# Replacements in a minibinder against flagellar FliJ

The target was the flagellar FliJ protein from unclassified Candidatus Arthromitus.

Target sequence: MKRFKYSLNKLLNMRLGLEKEASQKFTDISARIRVINDNIETLNELYKKNSFSTCTTRVDEIIKNNYAYFLENSILYNKKQKEKMSKEYDYRFEDYKKKKQNRTVLDKLKDKEYKEFLHAQDKEEQDFLDELSLNMYYKDLHKPEDYDEKDEKERGEYEFEDR

Starting binder: MEERLIRSFRKFERKLERYEKAGLTDSPAYQELVRRYDPMAEFAPPELAHALAGSPYYRRWLRRR

Here is the predicted structure of the unmutated complex.
């Protein structure tokens, strides 16, 4: 029968694109923070493993201490990077939430219009079925019994045989 | 912070060089230096790549990754 057409479909598609772009930017920064957290975890494990290693010579002790110094500074570097990226993370998360909310408003309006469309379609179907029932009822009333009625066939411009 | 990491690399690479020049590459101490260098290079911040580009040890690590 009729097909559903959403009046703001162009605007909805534009907002879907904006939401998707913001979602990708947020996913990108989230992935980078995950890598930093994994780096910190691995560096902490290396630091712990180095701390429990045995030293048999003075040279071993020097190497162990130099390595520990690198690991400590690398951990600190990663923690500073995480702090910087956390501010950008918050910004991108808020931007994504705004874009999602803007698109969601139009989705809810689309759902409302679709429900109204379905209701109108159900009403058209019911009106058709009621018309069909009335036509069958009139045929029963006009059986030739008590009436001397002349059926005047007017060939109007409308014919409702297919409604 | 980057300067501290670069300094750590240079200290480690000087030790690697001393062992190699002395022909002591089979020693346990040299093996521990090599074993630890790979994580150091792997976890080096990208910003250090320019400072480390002249290092033969860093270039050697890049070729074997």

Structures and outcomes alike were computed rather than measured, with each change in binding reflecting how a structure prediction model judged the interface.

## The helices around target Tyr67 and Phe70

The first candidate, Lys15Glu/Pro45Ala, was expected to be a much weaker binder than the starting design, which served as the reference. Binder Lys15 had grazed target Ile62, Ile63 and Asn66, while Pro45, in a loop, had rested on target Tyr77. Reversing a charge or loosening the loop could have mattered, but the candidate could not be placed reliably.

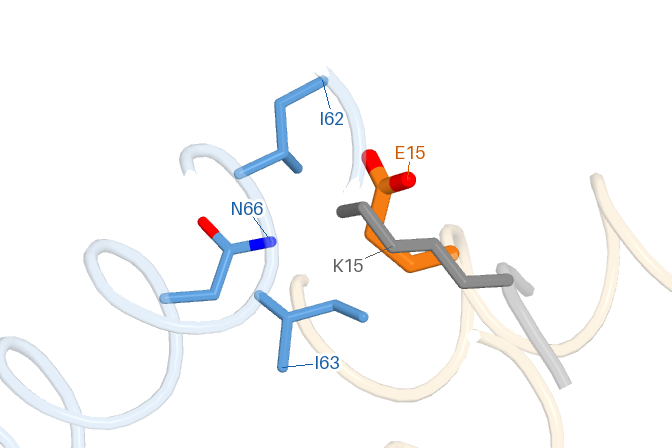
Lys15Glu near target Ile62, Ile63 and Asn66, with the old side chain gray, the new one orange and target residues blue. These views use one predicted model apiece and draw its polar contacts as dashes; only those that persist from model to model count as bonds in the text.

Ser8Arg/Arg36Trp also underperformed badly in silico. Ser8, on the binder's first helix, had lain against target Phe70, and Arg36, on the second, had hydrogen-bonded to target Asn50 while leaning on Ile63 and Tyr67. Both replacements added bulk, so crowding was plausible, though no dependable complex emerged to show it.

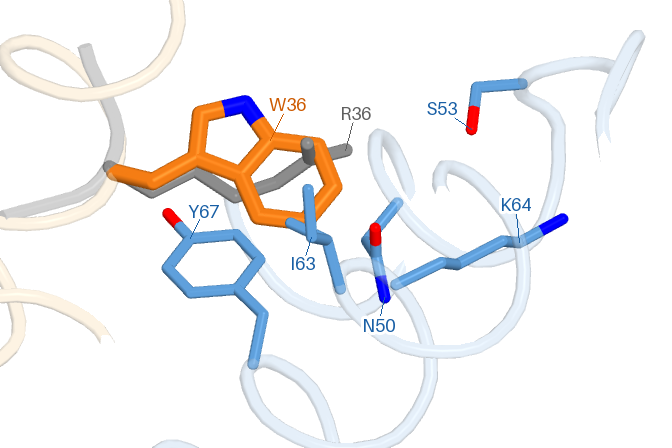
Arg36Trp among target Asn50, Ile63, Lys64 and Tyr67.

Phe9Ile/Arg36Gln was expected to enhance affinity and became the reference. Ile9 kept the first helix's contact with target Phe70. Gln36 retained target Tyr67 but, in this model, gave up Asn50 and Ile63, while binder Glu2 gained contact with target Tyr77. Smaller side chains may have let the helices settle better, although neither replacement could be credited alone.

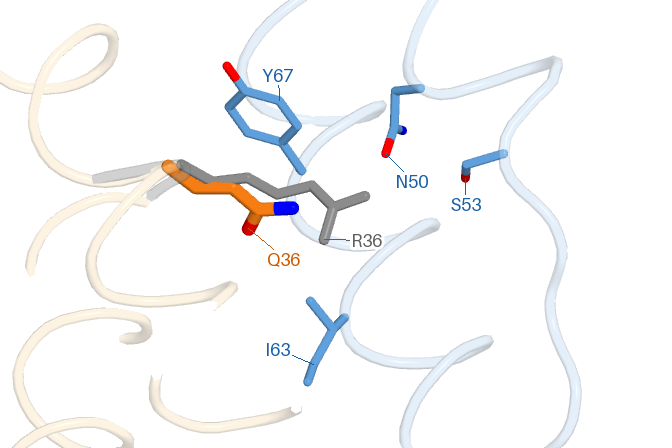
Arg36Gln beside target Asn50, Ile63 and Tyr67.

A large loss of affinity was predicted for Ser8Tyr/Pro46Leu. Binder Ser8 had met target Phe70, whereas Pro46, at the start of the third helix, had only brushed target Tyr77. The binding mode became uncertain. Tyrosine may have been too large for the site, or the proline may have helped set the helix in place.

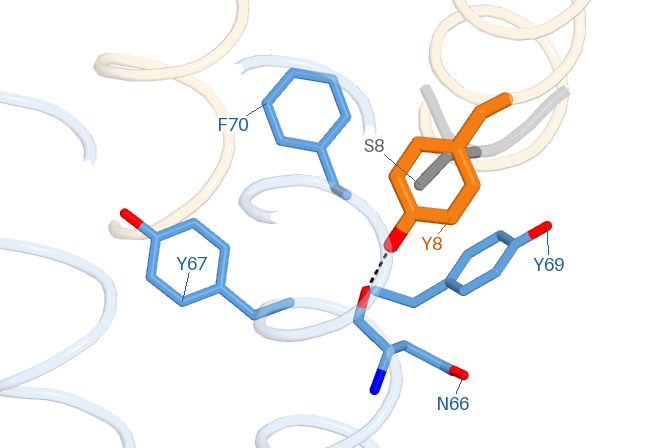
Ser8Tyr with target Asn66, Tyr67, Tyr69 and Phe70.

Gln36Phe/Phe43Ala was expected to be a far weaker binder. On the second helix, Gln36 had touched target Tyr67, and Phe43 had covered target Asn39, Thr42 and Leu43. Alanine could hardly fill the space of that ring, but without a trustworthy structure its effect could not be separated from that of the new ring at position 36.

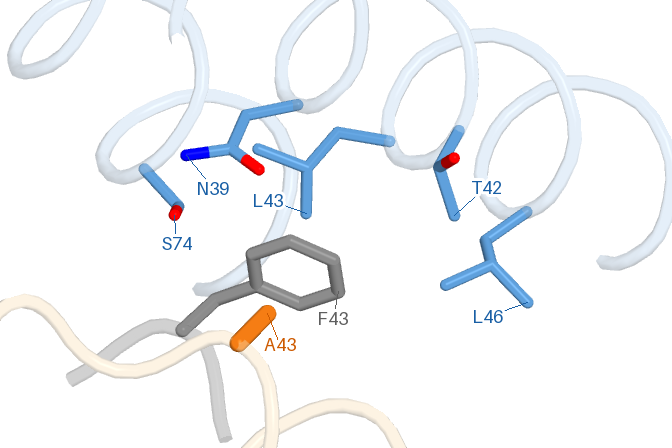
Phe43Ala, laid onto the earlier design's pose, near target Asn39, Thr42 and Leu43.

Leu5Met/Glu32Leu outperformed the reference in silico, and both replacements were carried forward. Met5, on the first helix, occupied leucine's site among target Phe70, Asn73, Ser74 and Tyr77. On the second helix, Leu32 packed against target Ile63, which glutamate had scarcely reached. Binder Arg4 gained contact with target Tyr69 and binder Phe12 with Ile63, and Ser8 formed a backbone hydrogen bond to target Asn66, although binder Met1 left Asn73. A nonpolar partner for Ile63 was an attractive explanation, but methionine's flexibility could also have contributed.

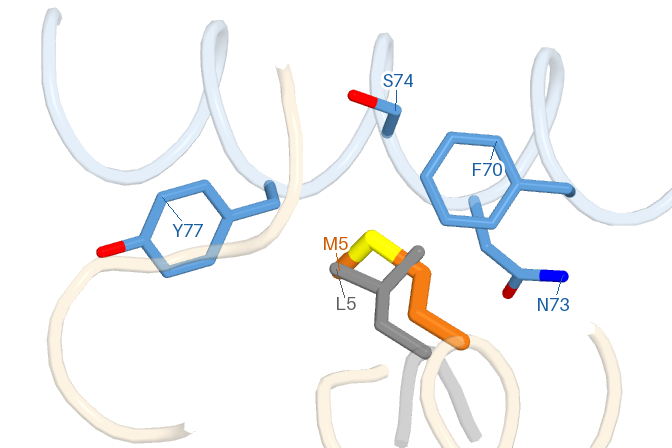
Leu5Met among target Phe70, Asn73, Ser74 and Tyr77.

## The first helix along target Asn66 to Tyr77

Arg4Glu/Phe12Asn left predicted affinity about the same, and the reference stood. Glu4 still touched target Tyr69 and Asn73, with its hydrogen bond moving from Asn73 to Tyr69. Asn12 merely grazed target Asn66, where phenylalanine had spanned Ile63, Asn66 and Tyr67, and binder Gln36 lost a hydrogen bond to target Asn50 that the current reference made. New contacts from binder Lys15 to Ile63 and binder Phe43 to Phe70 may have compensated.

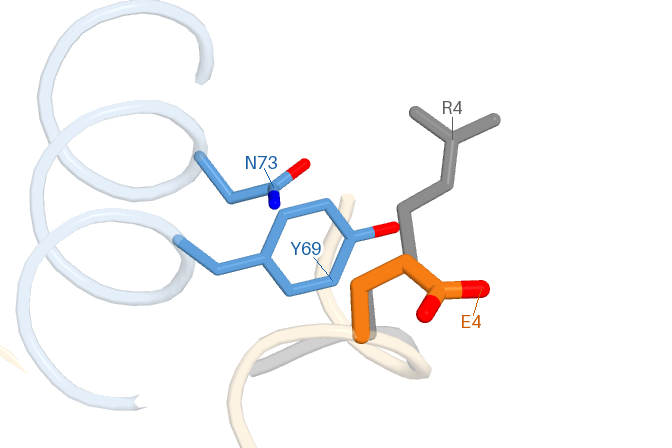
Arg4Glu beside target Tyr69 and Asn73.

Ser8Gln/Glu47Ile was expected to reduce affinity. Gln8 reached target Tyr69 as well as Phe70 but lacked the backbone hydrogen bond to Asn66. On the third helix, isoleucine could not reproduce Glu47's hydrogen bond to target Tyr77. These polar losses apparently outweighed the added packing, which included binder Met1 returning to target Asn73.

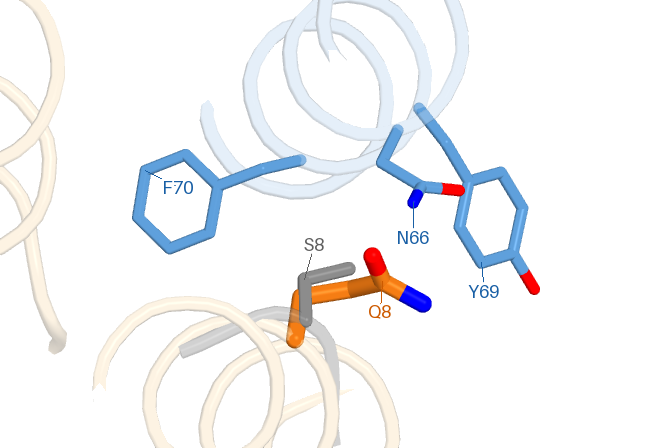
Ser8Gln with target Asn66, Tyr69 and Phe70.

Glu2Leu/Ser8Leu likewise underperformed in silico. Position 2 let go of target Tyr77, and Leu8 lay against target Asn66, Tyr69 and Phe70 without the backbone hydrogen bond. Binder Arg4 gained a hydrogen bond to Tyr69 and binder Leu48 reached Phe70, but Arg4's packing against Asn73 and binder Met5's against Tyr77 disappeared. The pattern suggested that the first helix had shifted.

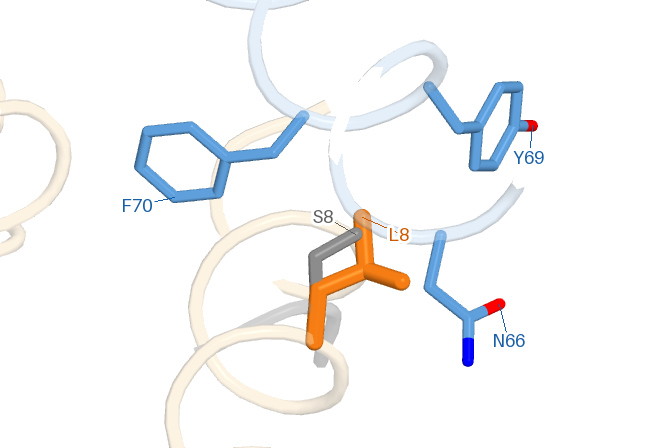
Ser8Leu facing target Asn66, Tyr69 and Phe70.

## The edge near target Val59 and Asp60

With Glu2Trp/Ala29Val, the binder was expected to be weaker. Val29, on the second helix, met target Val59, and binder Lys15 reached target Ile63. Tryptophan, however, did not keep Glu2's contact with target Tyr77, and the hydrogen bonds from binder Gln36 to Asn50 and binder Glu47 to Tyr77 vanished, perhaps costing more than the new packing returned.

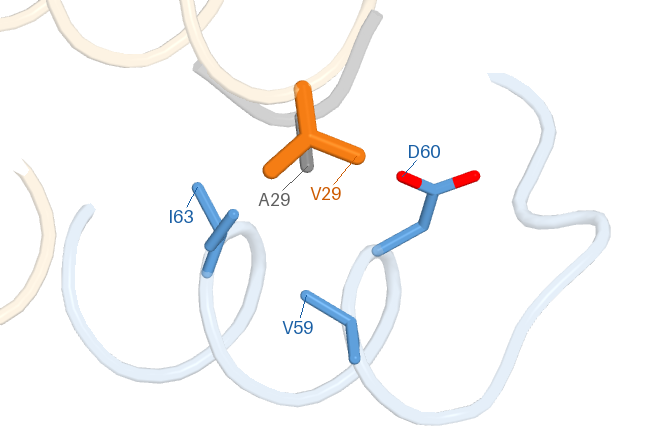
Ala29Val near target Val59, Asp60 and Ile63.

Glu17Ala/Ala29Arg roughly matched the reference in silico and was not kept. Position 17 had no lasting target contact in either form. Arg29 reached much farther than alanine, forming a salt bridge with target Asp60, hydrogen-bonding to Thr57 and lying along Val59 and Ile63. Binder Lys15 also gained Ile63, but binder Leu32 lost it and Gln36 lost its bond to target Asn50, so gains and losses may have cancelled.

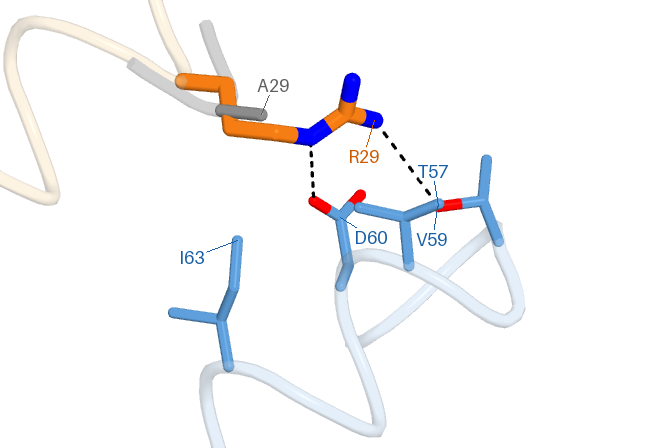
Ala29Arg with target Thr57, Val59, Asp60 and Ile63.

## The patch at target Leu43 and the rim at Tyr69 and Tyr77

Met40Glu/Phe43Met was expected to reduce affinity sharply. Binder Met40 had nestled against target Tyr67 and Phe70, while Phe43 had combined its packing around target Leu43 with a backbone hydrogen bond to Ser74. No reliable arrangement was found. A carboxylate would probably have suited those aromatic rings poorly, and methionine lacked phenylalanine's broad, flat face.

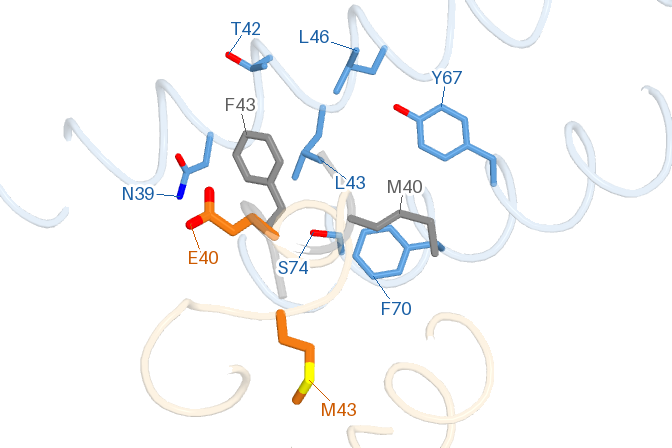
Met40Glu/Phe43Met, laid onto the earlier design's pose, with target Leu43, Tyr67, Phe70 and Ser74.

Weaker binding was predicted for Glu2Asp/Arg7Ala. The shorter Asp2 no longer held target Tyr77, and Ala7 lost arginine's glancing contact with target Tyr69. Binder Met1 slipped off target Tyr77 and Lys80, and Arg4 stopped packing against target Asn73. Binder Lys15, Pro46 and Leu48 gained target Ile63, Tyr77 and Phe70, respectively, seemingly too little to offset a looser amino terminus.

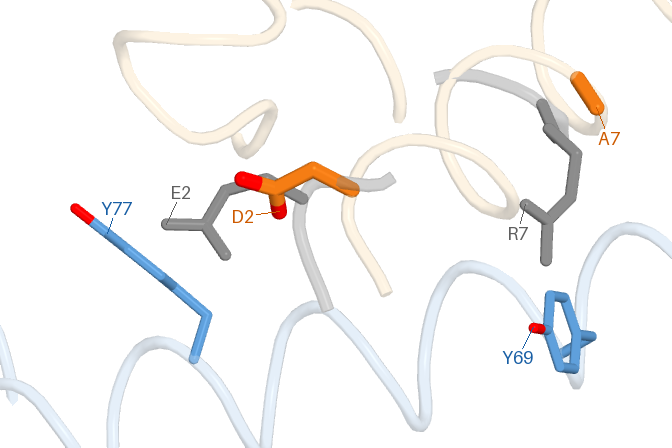
Glu2Asp/Arg7Ala near target Tyr69 and Tyr77.

Arg4Asn/Pro46Arg underperformed by a wide margin in silico. Binder Arg4 had lain along target Tyr69 and hydrogen-bonded to Asn73, while Pro46 had skimmed target Tyr77. The new complex was too uncertain to interpret. Since position 4 had accepted glutamate, suspicion fell on the loss of proline, though asparagine's low helix propensity could also have hurt.

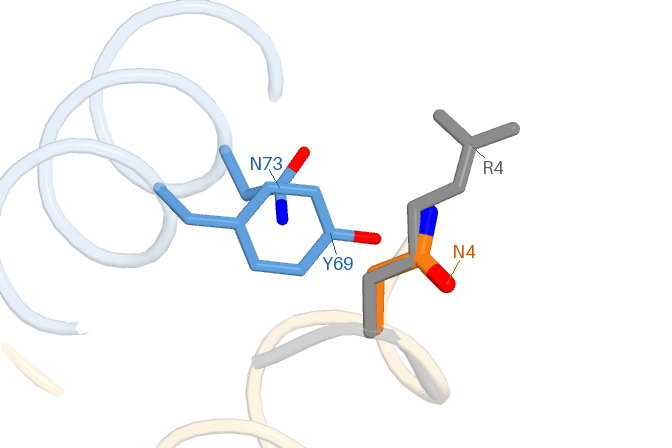
Arg4Asn beside target Tyr69 and Asn73.

Arg4Met/Phe43His was expected to be a much weaker binder. Methionine removed the group that had hydrogen-bonded to target Asn73, and histidine offered a smaller, more polar ring to target Asn39, Thr42 and Leu43. The binder's position was unresolved, but the result hinted that aromaticity alone was insufficient at position 43.

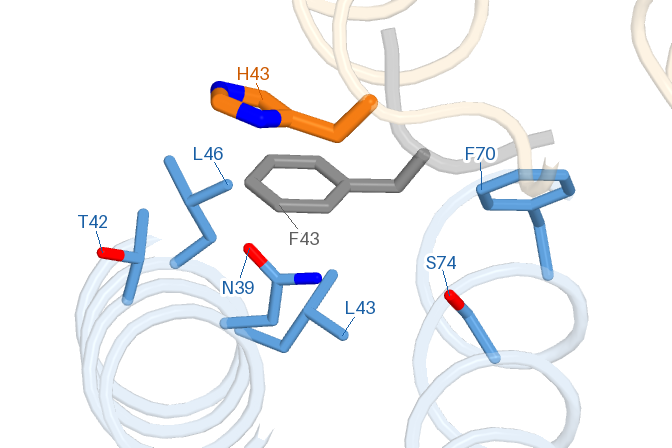
Phe43His, laid onto the earlier design's pose, near target Asn39, Thr42 and Leu43.

Predicted affinity also fell steeply with Phe43Gln/Glu47Asp. Glutamine put an amide where the binder's ring had covered target Leu43, and aspartate shortened the side chain that had hydrogen-bonded to target Tyr77. Either could have explained why the candidate found no convincing fit.

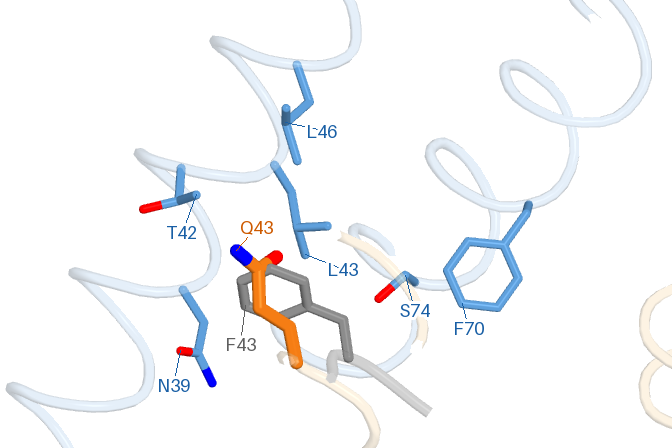
Phe43Gln, laid onto the earlier design's pose, with target Asn39, Thr42, Leu43 and Ser74.

## The contacts with target Leu46, Ile63 and Tyr69

Ser8Asn/Pro39Phe was expected to reduce affinity greatly. Binder Ser8 had sat close to target Asn66 and Phe70, and Pro39, within the second helix, had touched target Leu46. Larger residues may have crowded these sites, or removing proline may have reshaped the helix, but the prediction gave no firm placement from which to decide.

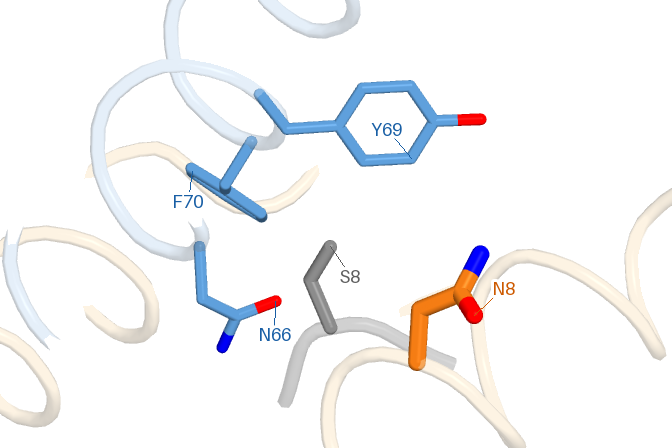
Ser8Asn facing target Asn66, Tyr69 and Phe70.

Leu32Val/Leu33Glu underperformed severely in silico. Both leucines of the second helix had pressed against target Ile63, and neither the shorter valine nor the charged glutamate maintained a target contact. Binder Phe12 also lost target Asn66, and Gln36 its hydrogen bond to target Asn50. This supported a need for nonpolar side chains long enough to cover Ile63.

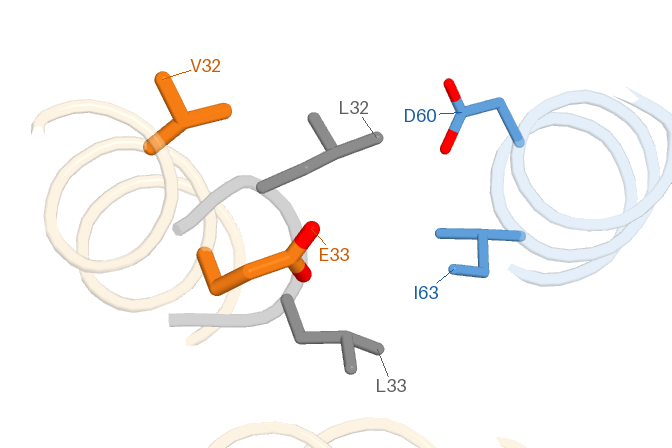
Leu32Val/Leu33Glu beside target Asp60 and Ile63.

Arg4Gln/Arg7Met was expected to leave affinity essentially unchanged and was not adopted. Gln4 stayed against target Tyr69 and Asn73 without the hydrogen bond, Met7 made no lasting contact, and binder Phe43 lost its backbone bond to target Ser74. Neither arginine's charge therefore appeared essential.

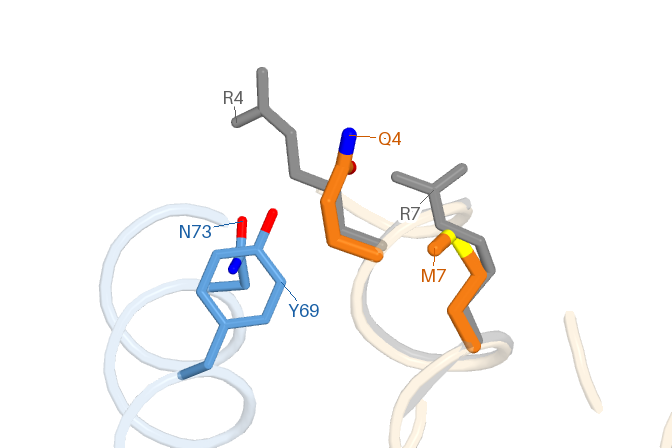
Arg4Gln/Arg7Met near target Tyr69 and Asn73.

## The whole interface

The best design carried Leu5Met/Phe9Ile/Glu32Leu/Arg36Gln and was expected to be a far stronger binder than the start, with a confidently predicted interface.

Final binder: MEERMIRSIRKFERKLERYEKAGLTDSPAYQLLVRQYDPMAEFAPPELAHALAGSPYYRRWLRRR

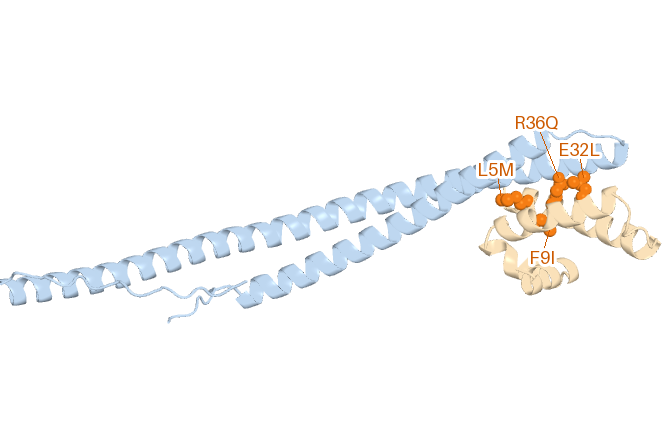
The final complex, with the target pale blue, the binder pale orange and side chains that differ from the start as orange spheres.

The predictions favored a largely nonpolar binder face: Met5, Ile9 and Met40 around target Phe70, Leu32 and Leu33 on target Ile63, and Phe43 over target Asn39, Thr42 and Leu43. Around it they favored a small Ser8 near target Asn66, a neutral, polar Gln36 by target Asn50 and Tyr67, and full-length glutamates at positions 2 and 47 near target Tyr77. Binder positions 4, 7, 12, 17 and 29 tolerated some replacements, but even a new salt bridge brought no net predicted gain.

The changes to avoid were enlarging Ser8, replacing Phe43, putting charge at positions 33 or 40, altering those glutamates, and removing the prolines at 39, 45 or 46. Because replacements always came in pairs, these preferences remained inferences. They were best supported at Ser8 and Phe43, where every candidate that changed either residue was predicted to bind more weakly.